# Mutating a nanobody against an NAD(P)-binding domain-containing protein

The target is an NAD(P)-binding domain-containing protein from Clupeocephala, possibly one domain of it.

Target sequence: MSDSIKNVAIFGATGMTGLATLPIAVAAGYNVTVLVRDPAKLPDDHKASRVVVGDVLKKDDVKKTLEGQDAVIIILGTRNDLT

Starting nanobody, numbered straight along the chain: EVQLLESGGGLVQPGGSLRLSCAASGRTDSIYTMGWFRQAPGKGREFVATIDRSGKRIYYGDSVKGRFTISRDNSKNTAYLQMNSLRAEDTAVYYCAAGNTYDKKDGPEKGYDYWGQGTQVTVSS

A model of the two together, with the target as the first chain:
């Protein structure tokens, strides 16, 4: 099946779900862009193609993150609170 | 609201060395990537070097690889460019740049929001 999606943005990449999703998206062959407040929370060996350091509440940071993207993954507001 | 101040430019003989500094002030928490660009008279702006906040993502332009070294001191919000084995073609105004994005796919000038006024480097035989 042919798929023209190549560039993917992820919001919430440093949350529990986001940290699991980022390597899967990279392994699937996408060029992944992430918006993060603290890039130190990304693993040192992460393979994101682009990192935007900023805040989802700031329009300019969101705009930079979305520039040139074919698809968006939104993983915001999730906490690792299972019990 | 970030200000970048370059220093260390000057006149140097071929084969010589200079060290440029770029001090950032203001809202430095919005700075992740720092880099250097240069522009010779009548030419376009050329990428020289970039370094991220971690110091682990460092890239150089092909014309300066092996001769120039970028570093940064985050406690001083300052980036440095050590320029060795200088040649006449290195003569240019050197600009410091800073921003909150890092990658090299879209060209070296994208992702830099703040620019210094430049410092002149002249390599003259």
């Amino acid at each position: 099946m042919s798929d023209s999606i190549k560039n993917v943005a992820i919001f919430g990449a440093t949350g529990m779900t986001g940290l699991a999703t980022l390597p899967i998206a990279v392994a699937a062959g996408y060029n992944v862009t992430v918006l993060v407040r603290d890039p130190a929370k990304l693993p040192d060996d992460h393979k994101a193609s682009r990192v935007v350091v900023g805040d989802v509440l700031k329009k300019d940071d969101v705009k930079k993150t979305l520039e040139g993207q074919d698809a968006v993954i939104i993983i915001l507001g999730t906490r690792n609170d299972l019990t | 609201e970030v200000q970048l101040l370059e220093s260390g430019g000057g006149l140097v003989q071929p084969g010589g060395s200079l060290r440029l500094s770029c001090a950032a002030s203001g809202r430095t928490d919005s700075i992740y990537t720092m880099g250097w660009f240069r522009q010779a008279p009548g030419k376009g702006r050329e990428f020289v070097a970039t370094i991220d906040r971690s110091g682990k993502r460092i890239y150089y332009g092909d014309s300066v690889k092996g001769r120039f070294t970028i570093s940064r001191d985050n406690s001083k919000n300052t980036a440095y460019l050590q320029m060795n084995s200088l040649r006449a073609e290195d003569t240019a105004v050197y600009y410091c740049a800073a921003g909150n994005t890092y990658d090299k796919k879209d060209g070296p000038e994208k992702g830099y929001d703040y620019w210094g006024q430049g410092t002149q480097v002249t390599v003259s035989s």

Every structure and binding effect below is computed rather than measured, so experiments could tell a different story.

## K110->R + G111->Y

Q: Two neighbors near the end of CDR3 change together, K110->R and G111->Y. The first keeps its positive charge, while the second gains a large aromatic side chain. What does the pair do?

A: The pair is predicted to improve binding, and it becomes the baseline. Before, K110 has no lasting contact and G111 only brushes target K64. Now Y111 hydrogen-bonds to target R50 and lies against it, while R110 sits near that same R50, like charge facing like. The gain probably owes something to Y111's new surface, but the two mutations are not separated here.

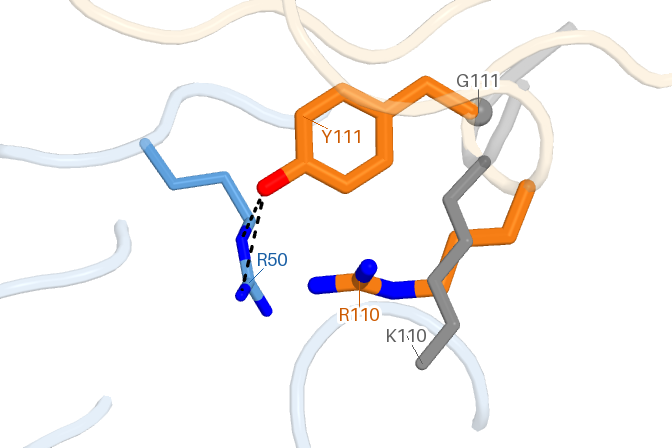
K110->R + G111->Y beside target R50, with old side chains in gray, new ones in orange and the target in blue. These views use one predicted model apiece and draw its polar contacts as dashes; the discussion ignores those that don't recur across predictions.

## T101->F + K104->I

Q: Still in CDR3, T101->F brings in a big aromatic ring and K104->I trades a positive charge for a greasy side chain. How does this step compare with the baseline?

A: It is a poorer predicted binder, so the baseline stays. T101 packs against target R50, whereas F101 makes only glancing contact with target V51 and V52. I104 does gain something, a backbone-to-backbone hydrogen bond with target S49 and packing there, but N100 loses its hydrogen bond to target D61. The ring may simply be too large for position 101, though the pair leaves the blame unassigned.

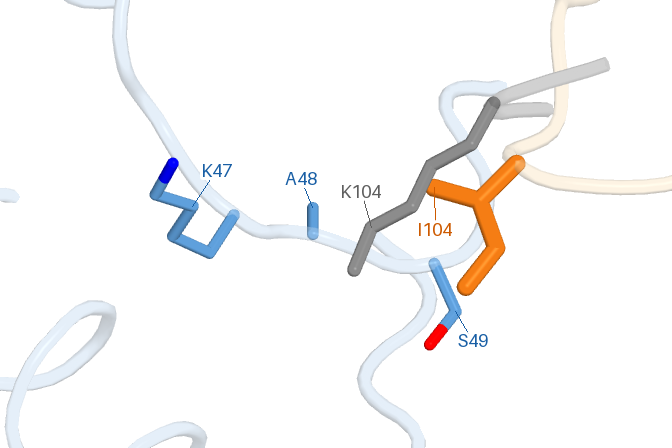
K104->I beside target K47, A48 and S49.

## K56->Y + K104->R

Q: K56->Y replaces a CDR2 lysine with an aromatic residue, and K104->R keeps the positive charge in CDR3. Does the pair help, hurt or do nothing?

A: By the model it is less likely to bind, and the baseline is kept. The contacts do not say why. Position 56 has no lasting target contact before or after, and position 104 has only loose ones around target K47, A48 and S49 with either residue, R104 also reaching target H46.

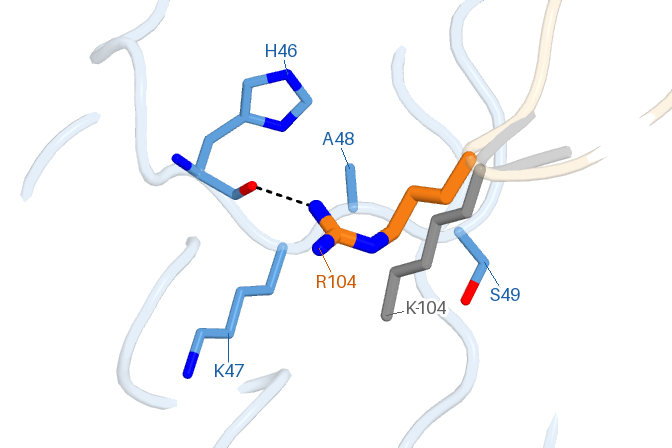
K104->R beside target H46, K47, A48 and S49.

## Y111->E

Q: Y111->E stands alone, putting a negative charge in CDR3 where the baseline has a tyrosine. With target R50 close by, what happens?

A: The mutation is predicted to be strongly deleterious, and the baseline does not move. E111 does form a salt bridge with target R50, but the hydrogen bond and packing of Y111 on that residue are gone, and Y102 no longer packs on target V53. The likely lesson is that one charge pair does not make up for the lost aromatic surface.

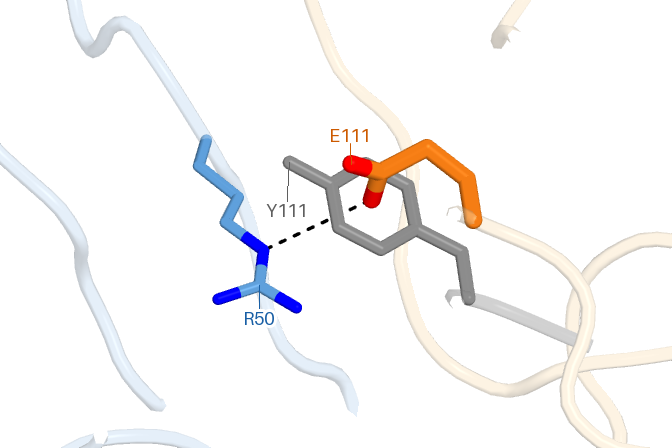
Y111->E beside target R50.

## T101->H + D103->L

Q: T101->H introduces a polar ring, and D103->L swaps a negative charge for a bulky greasy side chain, both in CDR3. What does the model make of them?

A: It expects binding to be greatly impaired, so this step is dropped. In the baseline, T101 packs on target R50 and D103 lies loosely near target S49 and R50. The model cannot settle on a placement for the mutated pair, so there are no new contacts to read. Bulk without charge at 103 may be part of the trouble, but either mutation could be responsible.

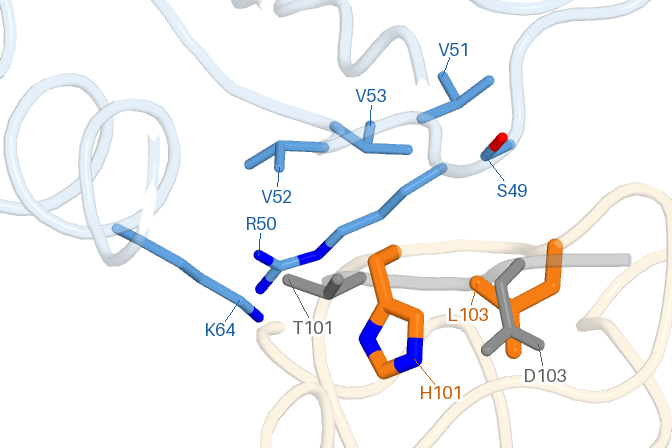
T101->H + D103->L, with target S49, R50, V51, V52, V53 and K64 drawn.

## T101->S

Q: T101->S is a small, single mutation that keeps the hydroxyl and removes a methyl group. Is so little enough to matter?

A: Yes: it is predicted to diminish binding, and the baseline keeps its T101. S101 hydrogen-bonds to target R50 and touches target V52, yet it gives up the packing that T101 has on R50. The missing methyl group, and the nonpolar surface it offers, is a plausible reason.

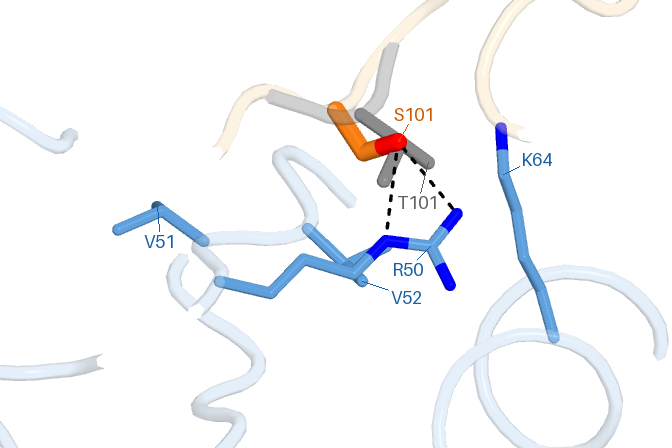
T101->S near target R50, V51, V52 and K64.

## T101->I + D103->A

Q: T101->I makes position 101 larger and fully nonpolar, while D103->A strips position 103 down to a small, uncharged side chain. Where does this pair land?

A: It is predicted to be neutral, roughly level with the baseline, and is not carried forward. I101 packs on target R50, V52 and K64, where T101 reaches only R50. A103 still lies loosely by target S49 and R50, as D103 does. Against that, Y102 loses its packing on target V51 and V53. Gains and losses may cancel, and a shared result cannot show what each mutation does alone.

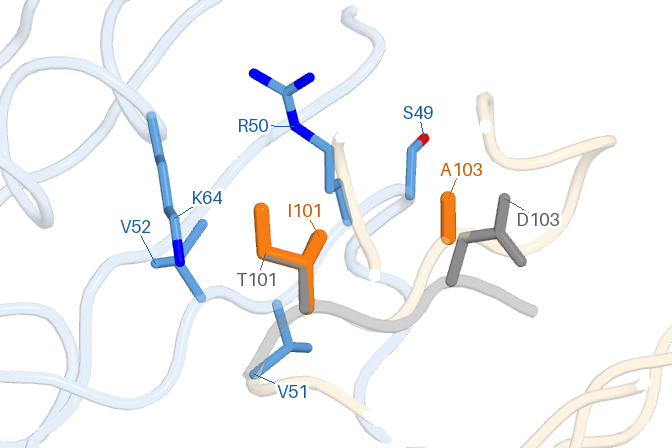
T101->I + D103->A, with target S49, R50, V51, V52 and K64 drawn.

## D103->V

Q: D103->V is a single mutation in CDR3, from a charged side chain to a branched, nonpolar one. How does it fare?

A: It is a far poorer predicted binder, and the baseline stands. D103 has only light contact with target S49 and R50, and the model finds no trustworthy placement for V103, so the contacts cannot explain the size of the drop. One guess is that a bulkier nonpolar group than alanine sits badly beside the charged R50.

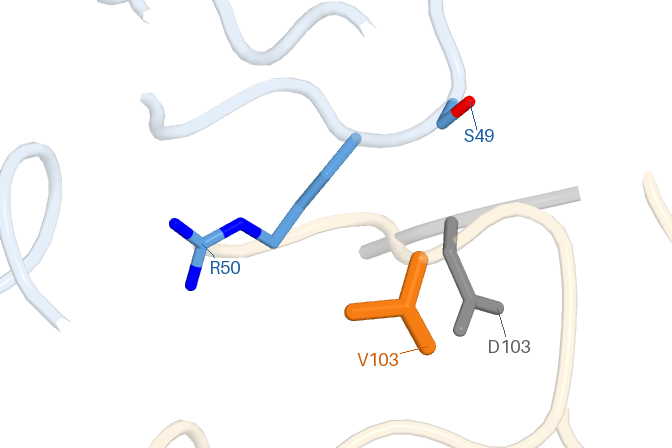
D103->V beside target S49 and R50.

## Y102->W + Y111->K

Q: Y102->W enlarges one CDR3 aromatic, and Y111->K replaces another with a flexible positive chain. What follows?

A: This step is predicted to impair binding, and the baseline is unchanged. The whole pose shifts. W102 keeps the backbone-to-backbone hydrogen bond with target V51 but packs on target S49 instead of V51 and V53. K111 loses everything Y111 has on target R50, perhaps because both are positively charged. New contacts appear, such as K56 on target D44, but they do not rescue the pair.

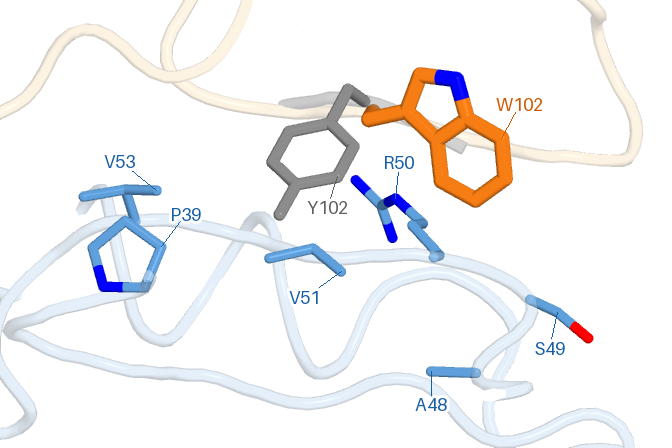
Y102->W + Y111->K, with target P39, A48, S49, R50, V51 and V53 drawn.

## D103->Y

Q: D103->Y puts a large aromatic side chain at position 103. Could tyrosine succeed here, next to target R50, as a partner for the arginine?

A: The model says no: the mutation is predicted to be severely deleterious and is left behind. D103 touches target S49 and R50 only lightly, and Y103 has no placement the model trusts. Size is a reasonable suspect, since a large side chain may not fit where a small one rests.

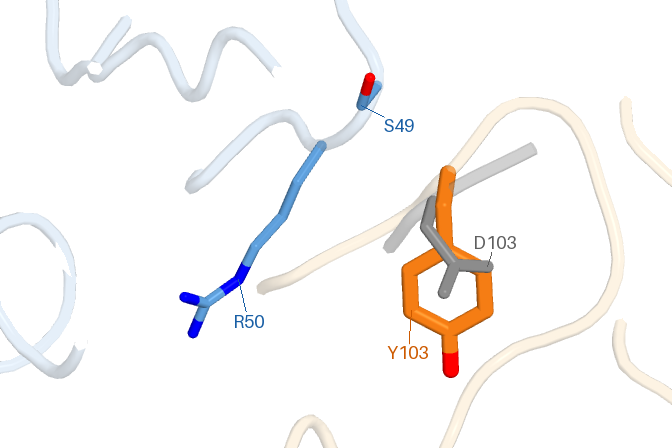
D103->Y beside target S49 and R50.

## Y102->L

Q: Y102->L removes an aromatic ring from the middle of CDR3 and leaves a smaller, purely nonpolar side chain. What does the interface make of the exchange?

A: It is much more likely to bind, by the model, and L102 joins the baseline. On its own the position seems to lose: Y102 packs on target V51 and V53, and L102 keeps only the backbone-to-backbone hydrogen bond with V51. The neighbors gain, with Y32 now packing on target V51, R57 on H46 and T101 on V52. Shedding the polar hydroxyl near these valines may help, though the contacts do not prove it.

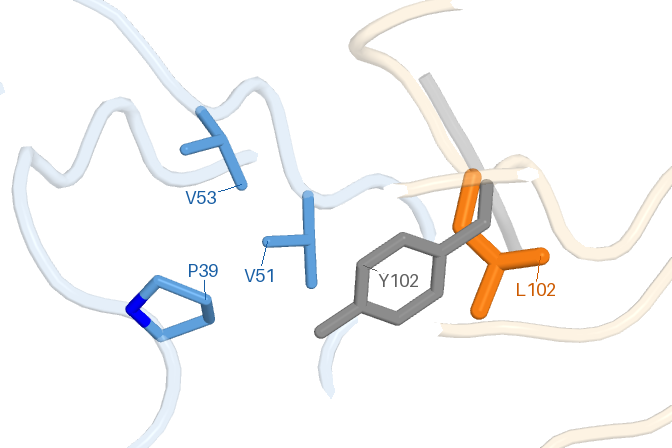
Y102->L near target P39, V51 and V53.

## N100->D + L102->N

Q: N100->D adds a negative charge in CDR3, and L102->N turns the new leucine polar. How does the updated baseline take this?

A: Badly: binding is predicted to diminish greatly, and the baseline holds. N100 is heavily used, with a backbone-to-backbone hydrogen bond to target V53 and side-chain hydrogen bonds to V53's backbone, D61 and K64. The model gives no reliable placement for either new residue. A negative D100 would probably be repelled by target D61, but N102 may share the blame.

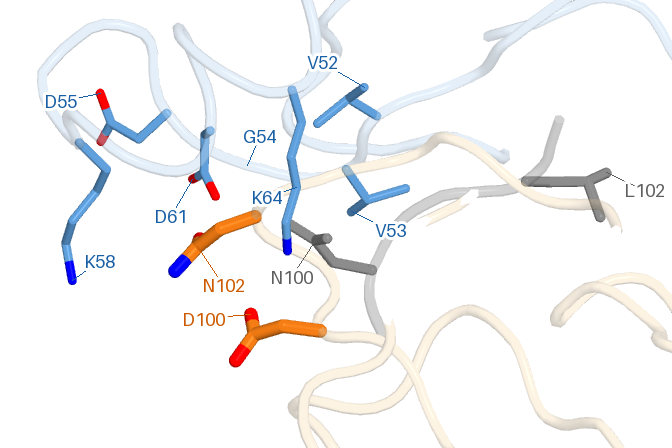
N100->D + L102->N laid onto the earlier design's pose, with target V52, V53, G54, D55, K58, D61 and K64 drawn.

## T101->V + L102->F

Q: T101->V swaps a hydroxyl for a methyl group at nearly the same size, and L102->F brings back a ring, this time without a hydroxyl. Better or worse?

A: The pair is a better predicted binder and becomes the baseline. V101 keeps the packing on target R50 and V52 and adds K64. F102 holds the same backbone-to-backbone hydrogen bond with target V51 that L102 has. Elsewhere, K105 gains a hydrogen bond to target N31, while Y111 loses its packing on R50 and its hydrogen bond to E67. Extra nonpolar surface at 101 likely contributes, but the two mutations are never scored apart.

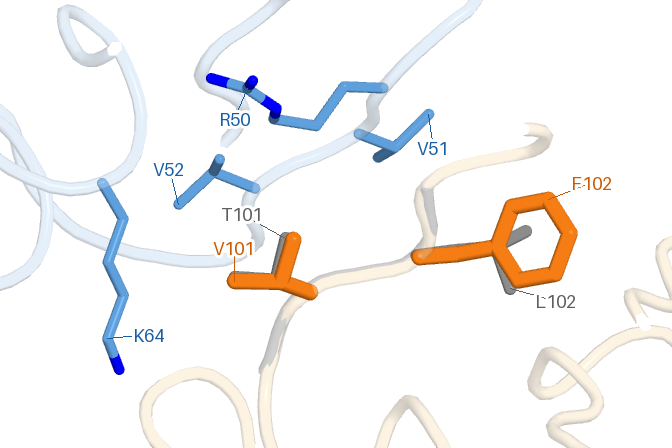
T101->V + L102->F, with target R50, V51, V52 and K64 drawn.

## D103->S

Q: D103->S gives up a negative charge for a small polar side chain. In this baseline D103 is more engaged than before, so does its charge count?

A: Hardly, it seems: the mutation is predicted to be neutral, and the baseline keeps D103. D103 packs on target R50 and forms a salt bridge with it, while S103 only grazes S49 and R50. K105 picks up packing on target N31 and S49, which may offset the loss.

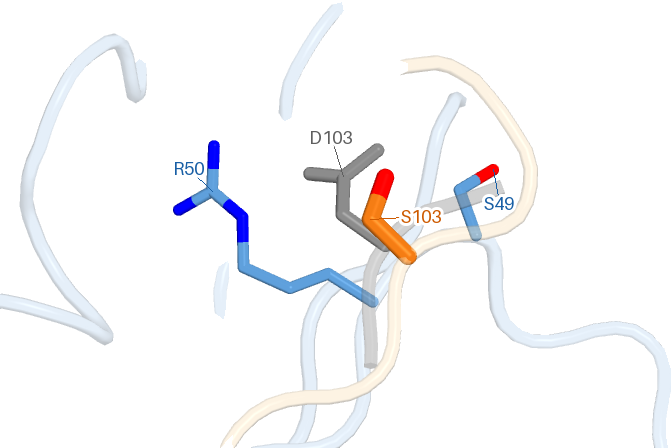
D103->S beside target S49 and R50.

## N100->W

Q: N100->W exchanges a compact polar side chain for the largest aromatic one. Can packing stand in for hydrogen bonds at this spot?

A: Not by the model, which expects a large loss of binding, so N100 stays in the baseline. W100 keeps the backbone-to-backbone hydrogen bond with target V53 and packs on that residue. It loses the side-chain hydrogen bonds to V53's backbone, D61 and K64, which tryptophan's bulky, mostly nonpolar side chain probably cannot replace.

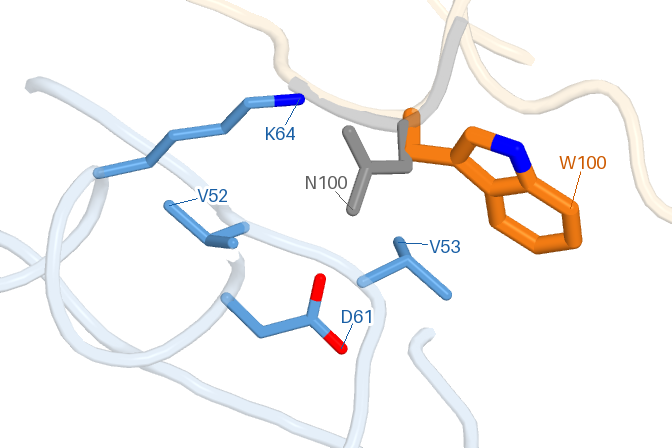
N100->W near target V52, V53, D61 and K64.

## Y32->E

Q: Y32->E turns to CDR1, replacing an aromatic residue with a negatively charged one. What is the effect?

A: The mutation is predicted to be strongly deleterious, and the baseline keeps Y32. The tyrosine packs on target P39, V51 and V53, and E32 holds on to V53 alone. A charged side chain is likely a poor match for this nonpolar patch.

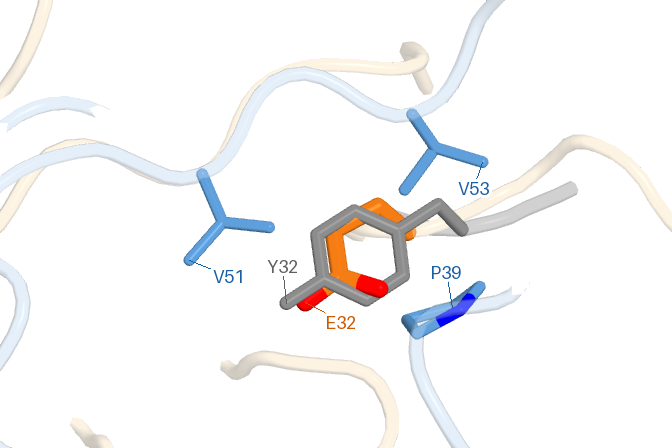
Y32->E near target P39, V51 and V53.

## V101->I

Q: V101->I adds a single methylene group to a side chain that already packs well. Does more greasy surface mean more binding?

A: Here it does not: I101 is less likely to bind than the baseline, by the model, and V101 remains. Both residues pack on target R50, V52 and K64. The recorded difference lies next door, where N100 loses its hydrogen bond to target D61. The extra bulk may nudge that neighbor out of place.

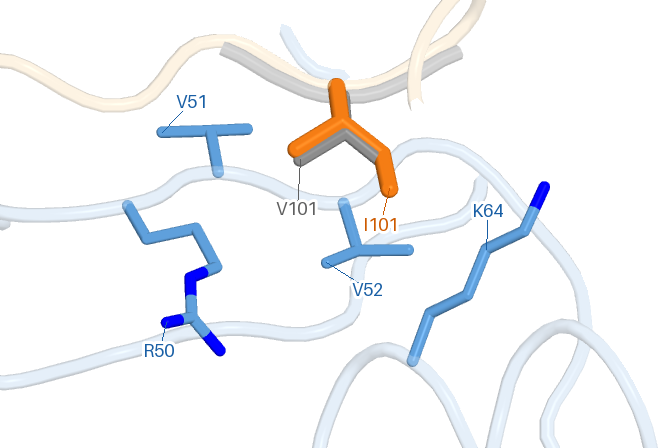
V101->I near target R50, V51, V52 and K64.

## R110->S + Y111->P

Q: R110->S removes a positive charge, and Y111->P replaces an aromatic side chain with a small, rigid one. What becomes of this end of CDR3?

A: Binding is predicted to be impaired by a wide margin, and the baseline stays put. R110 forms a salt bridge with target E67 that S110 cannot make, having no charge. Y111 hydrogen-bonds to target R50, and P111 merely grazes it. Both losses look costly, but the pair does not divide the cost.

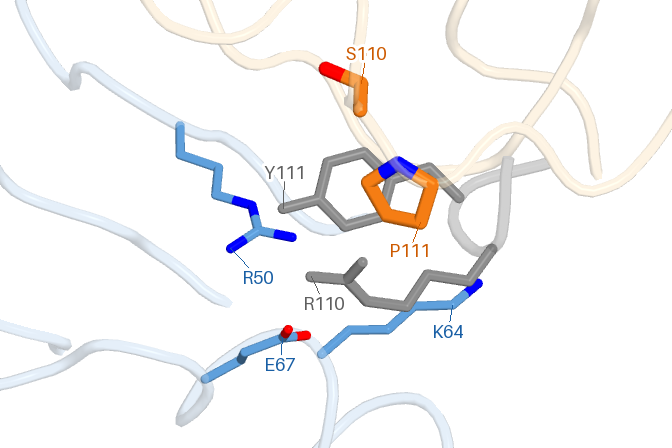
R110->S + Y111->P, with target R50, K64 and E67 drawn.

## The design that stands

The best design is the baseline left by T101->V + L102->F. It differs from the start by K110->R, G111->Y, T101->V and Y102->F, and is predicted to bind far better than the start.

Final nanobody: EVQLLESGGGLVQPGGSLRLSCAASGRTDSIYTMGWFRQAPGKGREFVATIDRSGKRIYYGDSVKGRFTISRDNSKNTAYLQMNSLRAEDTAVYYCAAGNVFDKKDGPERYYDYWGQGTQVTVSS

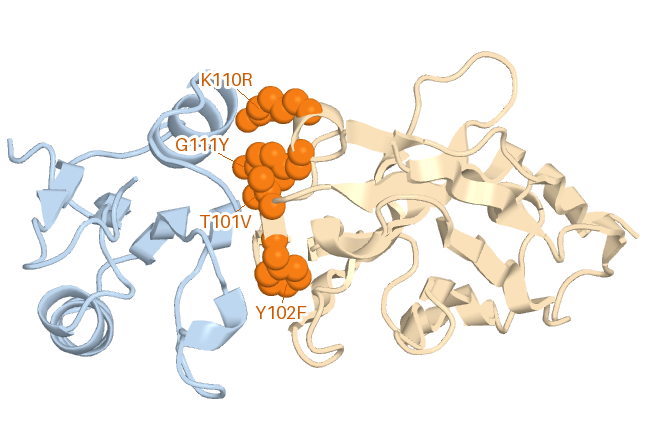
The whole final complex, target in pale blue and binder in pale orange, with the side chains that differ from the start as orange spheres.

## What this target wants from a binder

The predictions favor a CDR3 that runs its backbone along target V51 and V53 while its side chains serve a mixed surface. N100 is central: it needs a compact, polar, uncharged side chain to hydrogen-bond with target D61 and K64, and tryptophan fails there. Aspartate fails too, though only in a pair.

Position 101 favors a mid-sized, branched, nonpolar side chain. Valine is in the best design, serine falls short of threonine, and isoleucine falls short of valine. At 102, leucine clearly beats tyrosine, and phenylalanine does well alongside V101; polar asparagine appears only in a failed pair.

Position 103 tolerates aspartate or serine, and alanine within a neutral pair, but valine and tyrosine are heavily penalized, as is a pair containing leucine. Y111 should stay aromatic beside target R50, since glutamate alone is costly despite its salt bridge. R110 can pair with target E67, though it is only ever tested together with changes at 111. In CDR1, Y32 suits the nonpolar patch of P39, V51 and V53, and a negative charge there is best avoided.

R57, which bonds to target D44 and H46, and D113, which forms a salt bridge with target K64, are never mutated, so their importance is suggested only by their contacts. Changes at K56 and K104 appear only in losing pairs, which is reason for caution and not a rule.